# Minibinder mutations against an N-acetyltransferase

The target is an N-acetyltransferase: MTIQYLEGKHRFYVPGLAGEPDVAEVTFQREGDNIGIIDHIYVNPNYRGQGIAEHLFELAVEKLKQEGRKIIPVCSYAKVQFERKTHLQHLLVKE

The starting binder is: SEEMRRLREEFQERLDDLLEEITAIRYKKGARKQYKKLDEKVRKIREKLRKISDPKEFKKVMDEELKKLREELDKAKEELKKQ

Computed backbone of the complex, before any changes:
């Protein structure tokens, strides 16, 4: 079974079957020209343990990075990921 | 069903329009609390709609919740204008 990751305007997601809720998503918002906010990550509990949340996080970070944005992690998953992945910390918004 | 798929797409599109306005609030001085409240409401709306599989119920709840979110957003914007 192949996990398909799709891009929307403010998210990356794994679609559900027709009519079913999406399996997973990461959402982000843009503030002005220079800031991105990762505000929500969800993975259906039946799909945990497959690296889906981490891949979605990586997709969001790469997208915002390619747009030249610094990142504010608002959701707890994203905060933990930035704490663990020191090579990404240069992308964080500085106080 | 195809109807549910279209309704979930409609929800995301309408929510995205509101989220652009909600995110813009972060540029306002003193808006952190209002932003956090709106963000929490968005999260709860997503959770509620994920549990609905009937198209008529989905449409009804979506319209109600997005209307309430719009009202709260407009109220927050009005409060911030008074600063």
């Amino acid at each position: 079974m192949t996990i398909q990751y799709l891009e929307g305007k403010h998210r990356f997601y794994v679609p559900g079957l027709a009519g079913e809720p999406d399996v997973a998503e990461v959402t982000f918002q843009r503030e002005g020209d220079n800031i991105g906010i990762i505000d929500h990550i969800y993975v259906n509990p039946n799909y945990r343990g497959q690296g889906i949340a981490e891949h979605l996080f990586e997709l969001a970070v790469e997208k915002l990075k390619q747009e030249g944005r610094k990142i504010i992690p608002v959701c707890s998953y994203a905060k933990v990921q930035f704490e663990r992945k020191t090579h990404l910390q240069h992308l964080l918004v500085k106080e | 069903s195809e109807e549910m798929r279209r309704l979930r797409e409609e929800f995301q599109e309408r929510l995205d329009d509101l989220l652009e306005e909600i995110t813009a609030i972060r540029y306002k001085k003193g808006a952190r609390k209002q932003y956090k409240k709106l963000d929490e409401k968005v999260r709860k709306i997503r959770e509620k709609l994920r549990k609905i599989s009937d198209p008529k119920e989905f449409k009804k709840v979506m319209d109600e919740e997005l209307k309430k979110l719009r009202e709260e957003l407009d109220k927050a914007k009005e409060e911030l204008k008074k600063q």

All structures and binding effects described here are predicted; none is measured.

## E20→Y

Binder E20 forms a salt bridge with target K9 and rests against target H10. Is binding impaired by E20→Y?

Yes, predicted binding weakens, so the starting binder remains the working design. The candidate has no reliable placement, but an aromatic ring may be too bulky beside this target loop.

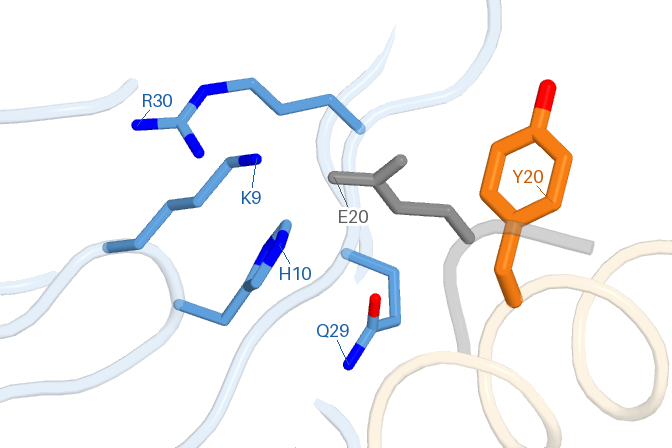
E20→Y near target K9, H10, Q29 and R30, with the old side chain gray, the new one orange and target residues blue. In every panel, a dashed line is a polar contact in that particular model; the discussion ignores those that don't recur across predictions.

## R8→E

In the binder's first helix, R8 hydrogen-bonds to the backbone of target G19 and touches target E20 and P21. How does R8→E change predicted affinity?

It falls sharply, and no convincing bound arrangement emerges. Glutamate cannot donate that hydrogen bond, and target E20 probably repels it.

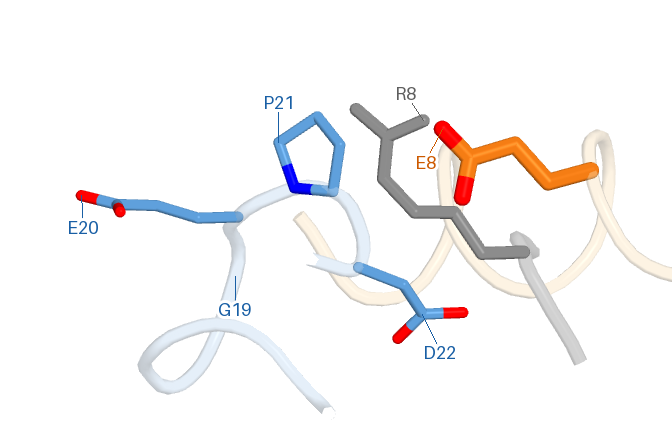
R8→E beside target G19, E20, P21 and D22.

## M4→I + E20→T + R46→K

Binder M4 touches target G19, binder E20 pairs with target K9, and binder R46 bridges to target E25 while touching H40. Which way does M4→I + E20→T + R46→K shift affinity?

Neither way: predicted affinity is about the same, and the working design stays. I4 still meets target G19 and K46 still pairs with target E25, while T20 makes no lasting contact. The bridge to K9 may be dispensable, unless the other mutations offset its loss.

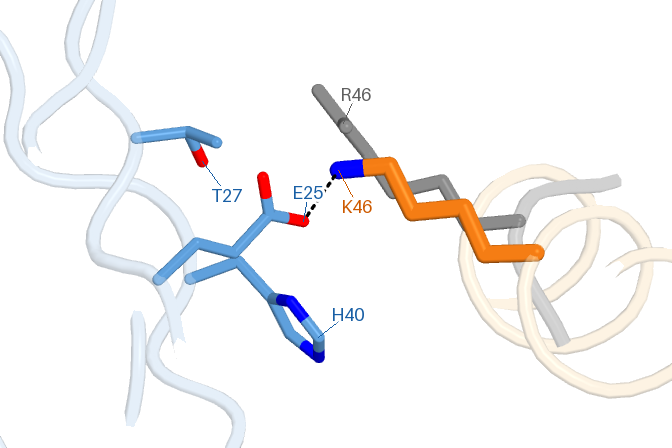
R46→K with target E25, T27 and H40.

## R8→G + L19→Q + E20→H

Binder R8 holds the target's G19 backbone, binder L19 lies against target Q29, and binder E20 meets target K9 and H10. Would R8→G + L19→Q + E20→H be preferred over the working design?

No, the working design is predicted to bind far better. The candidate cannot be placed with confidence; losing R8 is a plausible cause, though all three mutations may contribute.

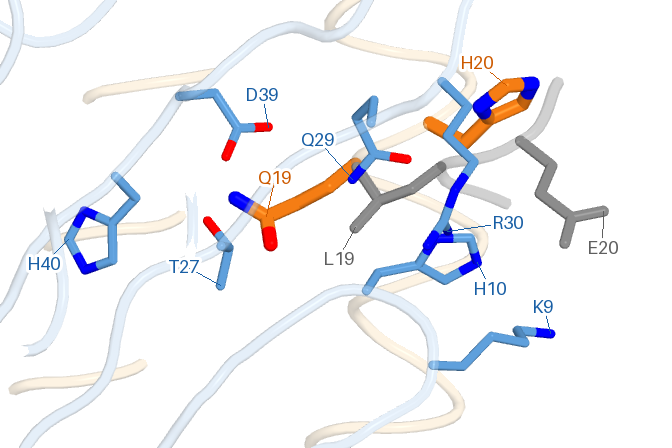
E20→H and L19→Q near target K9, H10 and Q29.

## R50→L

On the binder's second helix, R50 forms a salt bridge with target E25 and leans on target Y42. Does R50→L impair binding?

Yes, severely in the prediction, which yields no trustworthy pose. Leucine probably lacks the reach and polarity that suit this site.

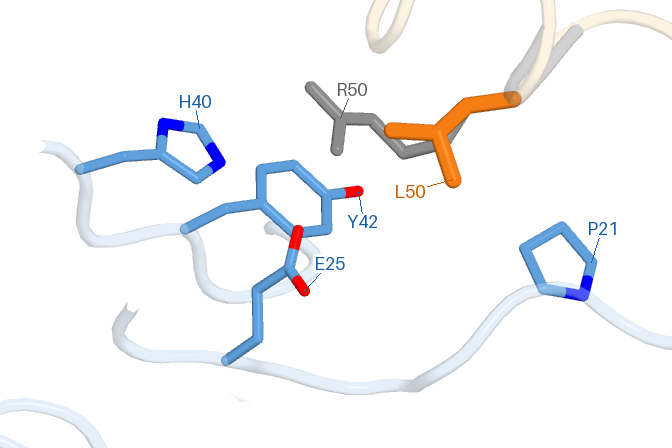
R50→L overlaid on the earlier design's pose, with target P21, E25, H40 and Y42.

## E20→D

Binder E20 pairs with target K9 and touches target H10. What happens to predicted affinity with E20→D?

It rises greatly, and this candidate becomes the working design. D20 keeps the salt bridge and hydrogen-bonds to H10. Binder D16 also gains contact with K9 and a hydrogen bond to H10, and binder L19 now reaches H10. The shorter acid probably lets the helix settle closer to the target loop.

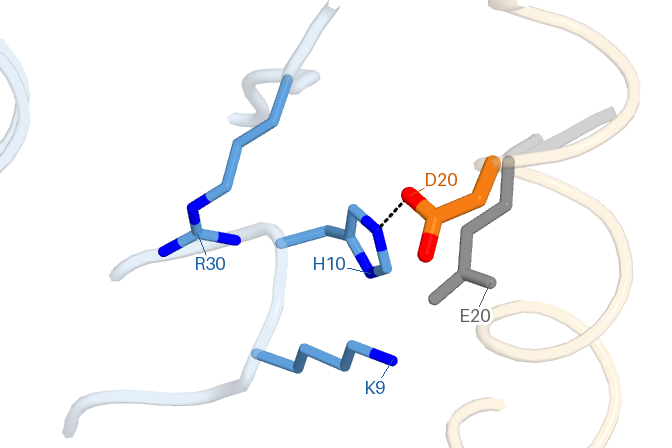
E20→D beside target K9, H10 and R30.

## D39→M

Binder D39, on the second helix, sits close to the target's own D39. In which direction does D39→M move affinity?

Predicted affinity moves strongly upward, and the mutation is carried forward. M39 lies against target Q29. The gain likely reflects relief of repulsion between negative charges, along with new packing.

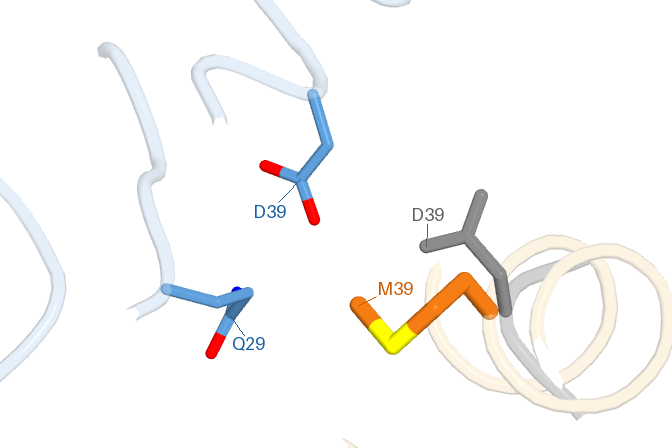
Binder D39→M with target Q29 and D39.

## S1→F + R26→K + R46→E

Binder S1 grazes target A18 and G19, binder R26 bridges to target E31 and touches I37, and binder R46 pairs with target E25 near R11. Would S1→F + R26→K + R46→E engage the target better than the working design?

No, computed binding is far weaker, with no dependable pose. An acid facing target E25 is a likely liability, although its effect is not isolated.

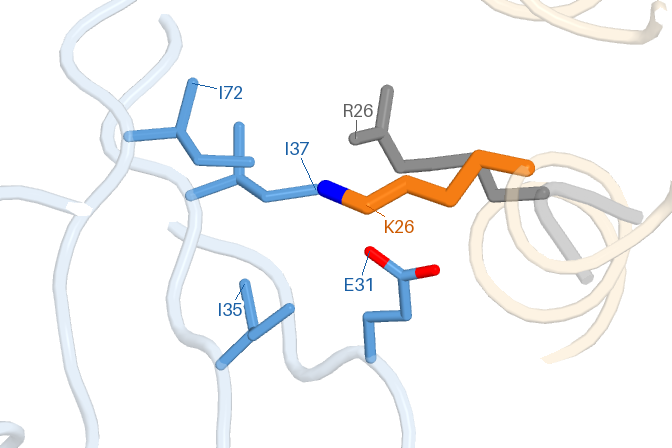
R26→K overlaid on the earlier design's pose, with target E31, I35, I37 and I72.

## R8→M + Q12→T + D20→Q

Binder R8 bonds to target G19, binder Q12 touches target R11, and binder D20 engages target K9 and H10. Is binding impaired by R8→M + Q12→T + D20→Q?

Yes, it is predicted to suffer greatly, and the binder's placement is uncertain. Methionine cannot supply arginine's hydrogen bond and glutamine lacks aspartate's charge, so the hold on both target loops may loosen.

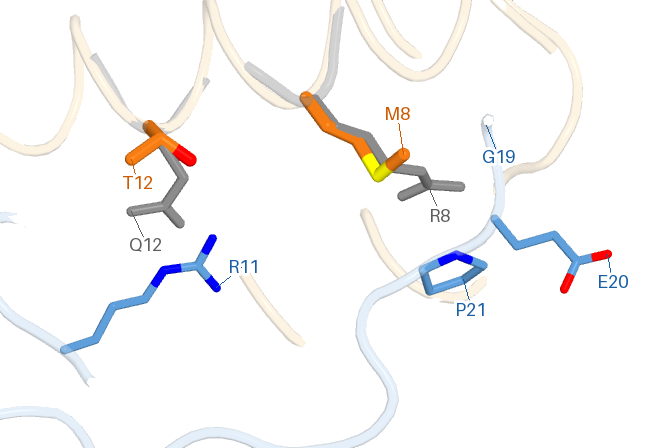
R8→M and Q12→T overlaid on the earlier design's pose, with target R11, G19, E20 and P21.

## M4→N + L19→M + Y35→L

Binder M4 meets target G19, binder L19 meets target H10 and Q29, and binder Y35 rests on target I37. How does predicted affinity respond to M4→N + L19→M + Y35→L?

It drops steeply. N4 retains G19, but M19 keeps only Q29 and L35 finds no stable partner. Other losses include binder R26's salt bridge to target E31, suggesting that reduced packing unsettles the wider interface.

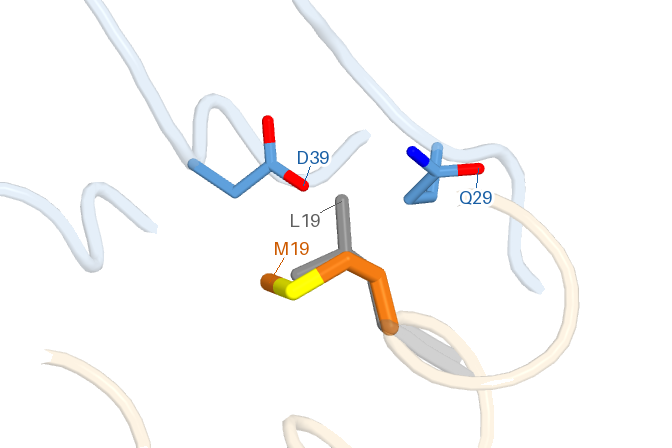
L19→M near target Q29 and D39, with the old binder overlaid on the new pose.

## Y27→P + Y35→W + R46→K

Y27, in the binder's connecting loop, hydrogen-bonds to the backbone of target G32. Binder Y35 touches target I37, and binder R46 pairs with target E25 near R11. Which way does Y27→P + Y35→W + R46→K shift affinity?

Upward, by prediction, and all three mutations join the working design. P27 touches target E31, W35 spans target I37 and V74, and K46 keeps the E25 bridge, though binder R50 loses its own. Broader hydrophobic contact and less repulsion from R11 may both help, but no single mutation can be credited.

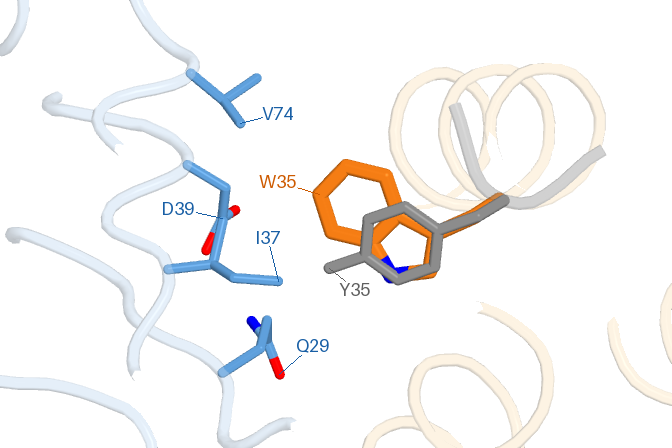
Y35→W with target Q29, I37, D39 and V74.

## Q12→Y + L19→I + T23→Y

Binder Q12 touches target R11, binder L19 touches target H10 and Q29, and binder T23 sits against target Q29 and E31. Is Q12→Y + L19→I + T23→Y preferable to the working design?

No, its modelled binding is much weaker. Y12 keeps R11 and Y23 hydrogen-bonds to target D39, but I19 only brushes Q29. Binder W35 loses target I37 and binder M39 loses Q29, perhaps displaced by Y23, which now touches both.

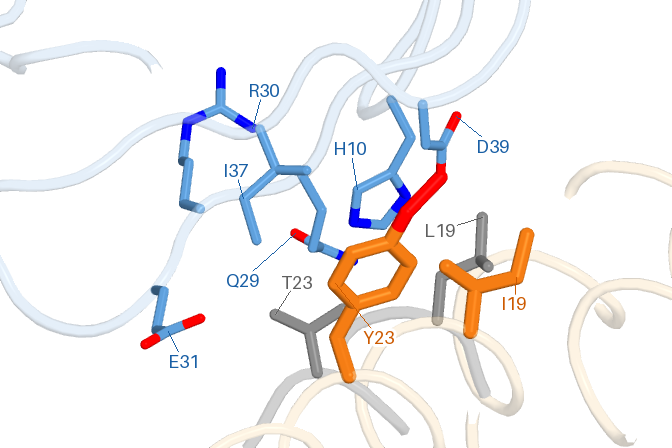
T23→Y and L19→I near target H10, Q29, E31, I37 and D39.

## S1→Q + T23→W + R26→Y

Binder S1 skims target A18 and G19, binder T23 meets target Q29 and E31, and binder R26 bridges to E31. Does S1→Q + T23→W + R26→Y impair binding?

Yes, the predicted loss is large. Q1 touches A18 and W23 spreads across target Q29 to E31 and I37, but Y26 cannot form the salt bridge. Although binder R32 now pairs with E31, binder D16 loses its hydrogen bond to target H10 and binder W35 leaves target V74. Added bulk may disturb the fit.

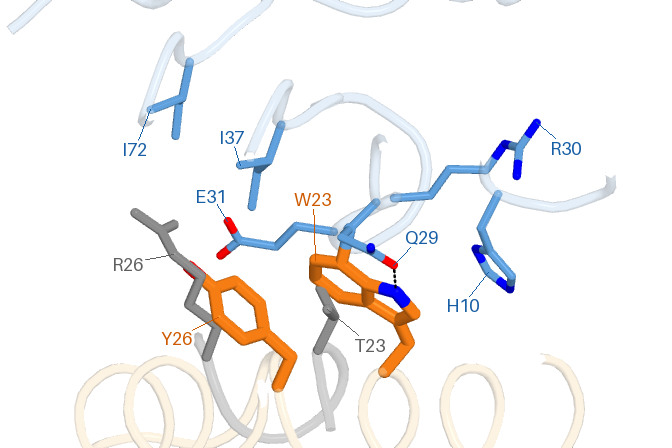
T23→W and R26→Y near target Q29, R30, E31 and I37.

## D16→N

Binder D16 lies against target K9 and H10, hydrogen-bonding to the latter. How does D16→N change predicted affinity?

It holds roughly steady, and the working design keeps D16. N16 touches both residues without the hydrogen bond, suggesting that neither the bond nor the charge is essential.

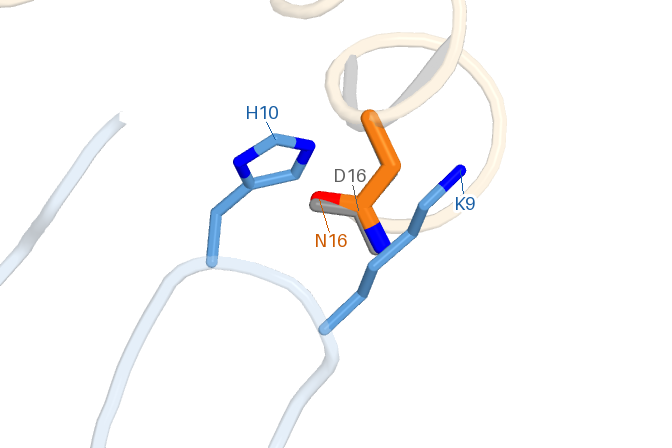
D16→N beside target K9 and H10.

## L19→I

Binder L19 contacts target H10 and Q29. In which direction does L19→I alone move affinity?

Downward; affinity is expected to drop. I19 keeps only H10, and binder T23 loses target E31. Branching nearer the backbone probably fills this space less well.

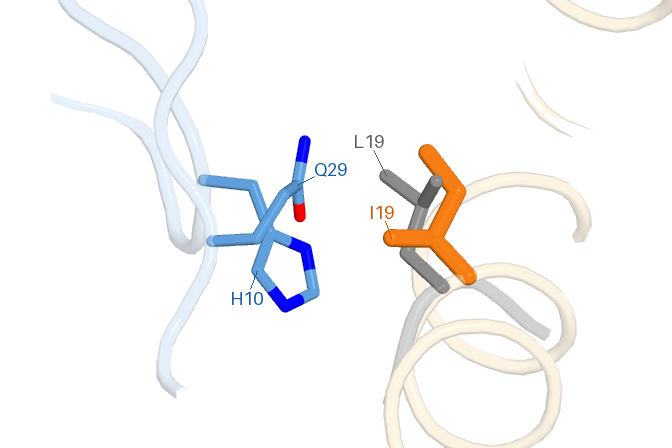
L19→I with target H10 and Q29.

## R8→T + R26→F + P27→S

Binder R8 holds the target's G19 loop, binder R26 pairs with target E31 and touches I37, and binder P27 rests on E31. Would R8→T + R26→F + P27→S be preferred over the working design?

No, the working design is predicted to bind better. F26 contacts target E31, I37 and I72, and S27 hydrogen-bonds to E31, but T8 has no persistent partner. The new contacts apparently fail to make up for the lost arginines.

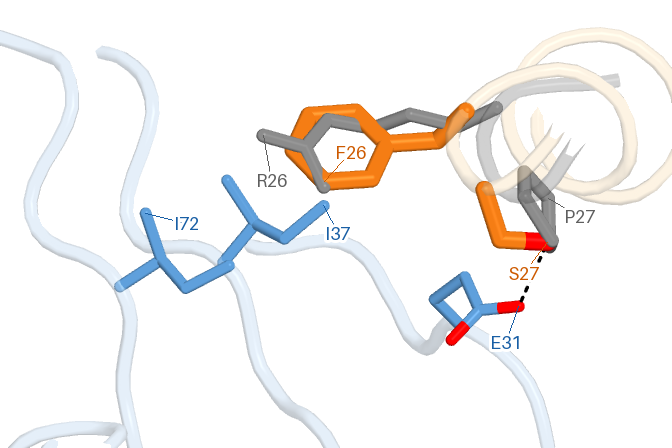
R26→F and P27→S near target E31, I37 and I72.

## What this target wants from a binder

The best design carries E20→D + Y27→P + Y35→W + D39→M + R46→K and is predicted to bind far better than the start: SEEMRRLREEFQERLDDLLDEITAIRPKKGARKQWKKLMEKVRKIKEKLRKISDPKEFKKVMDEELKKLREELDKAKEELKKQ

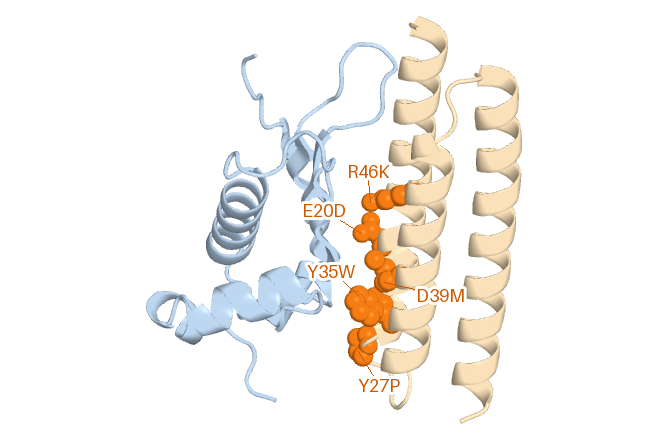
The final complex, with the target pale blue, the binder pale orange and side chains that differ from the start as orange spheres.

The predictions most clearly favor a short acid at binder position 20, facing target K9 and H10, and an uncharged methionine at binder position 39, against target Q29. They also favor keeping binder R8 at the target's G19 loop, binder L19 against target H10 and Q29, and binder R50 on target Y42. Binder position 16 accepts aspartate or asparagine.

With support only from combined mutations, they favor a small residue at binder position 23, R26 and P27 beside target E31, a large aromatic at 35 over target I37 and V74, and a positive charge at 46 for target E25.

They argue against acids at binder positions 8, 39 and probably 46, and against bulky rings at 20 and probably 23, where new contacts accompany the loss of existing ones.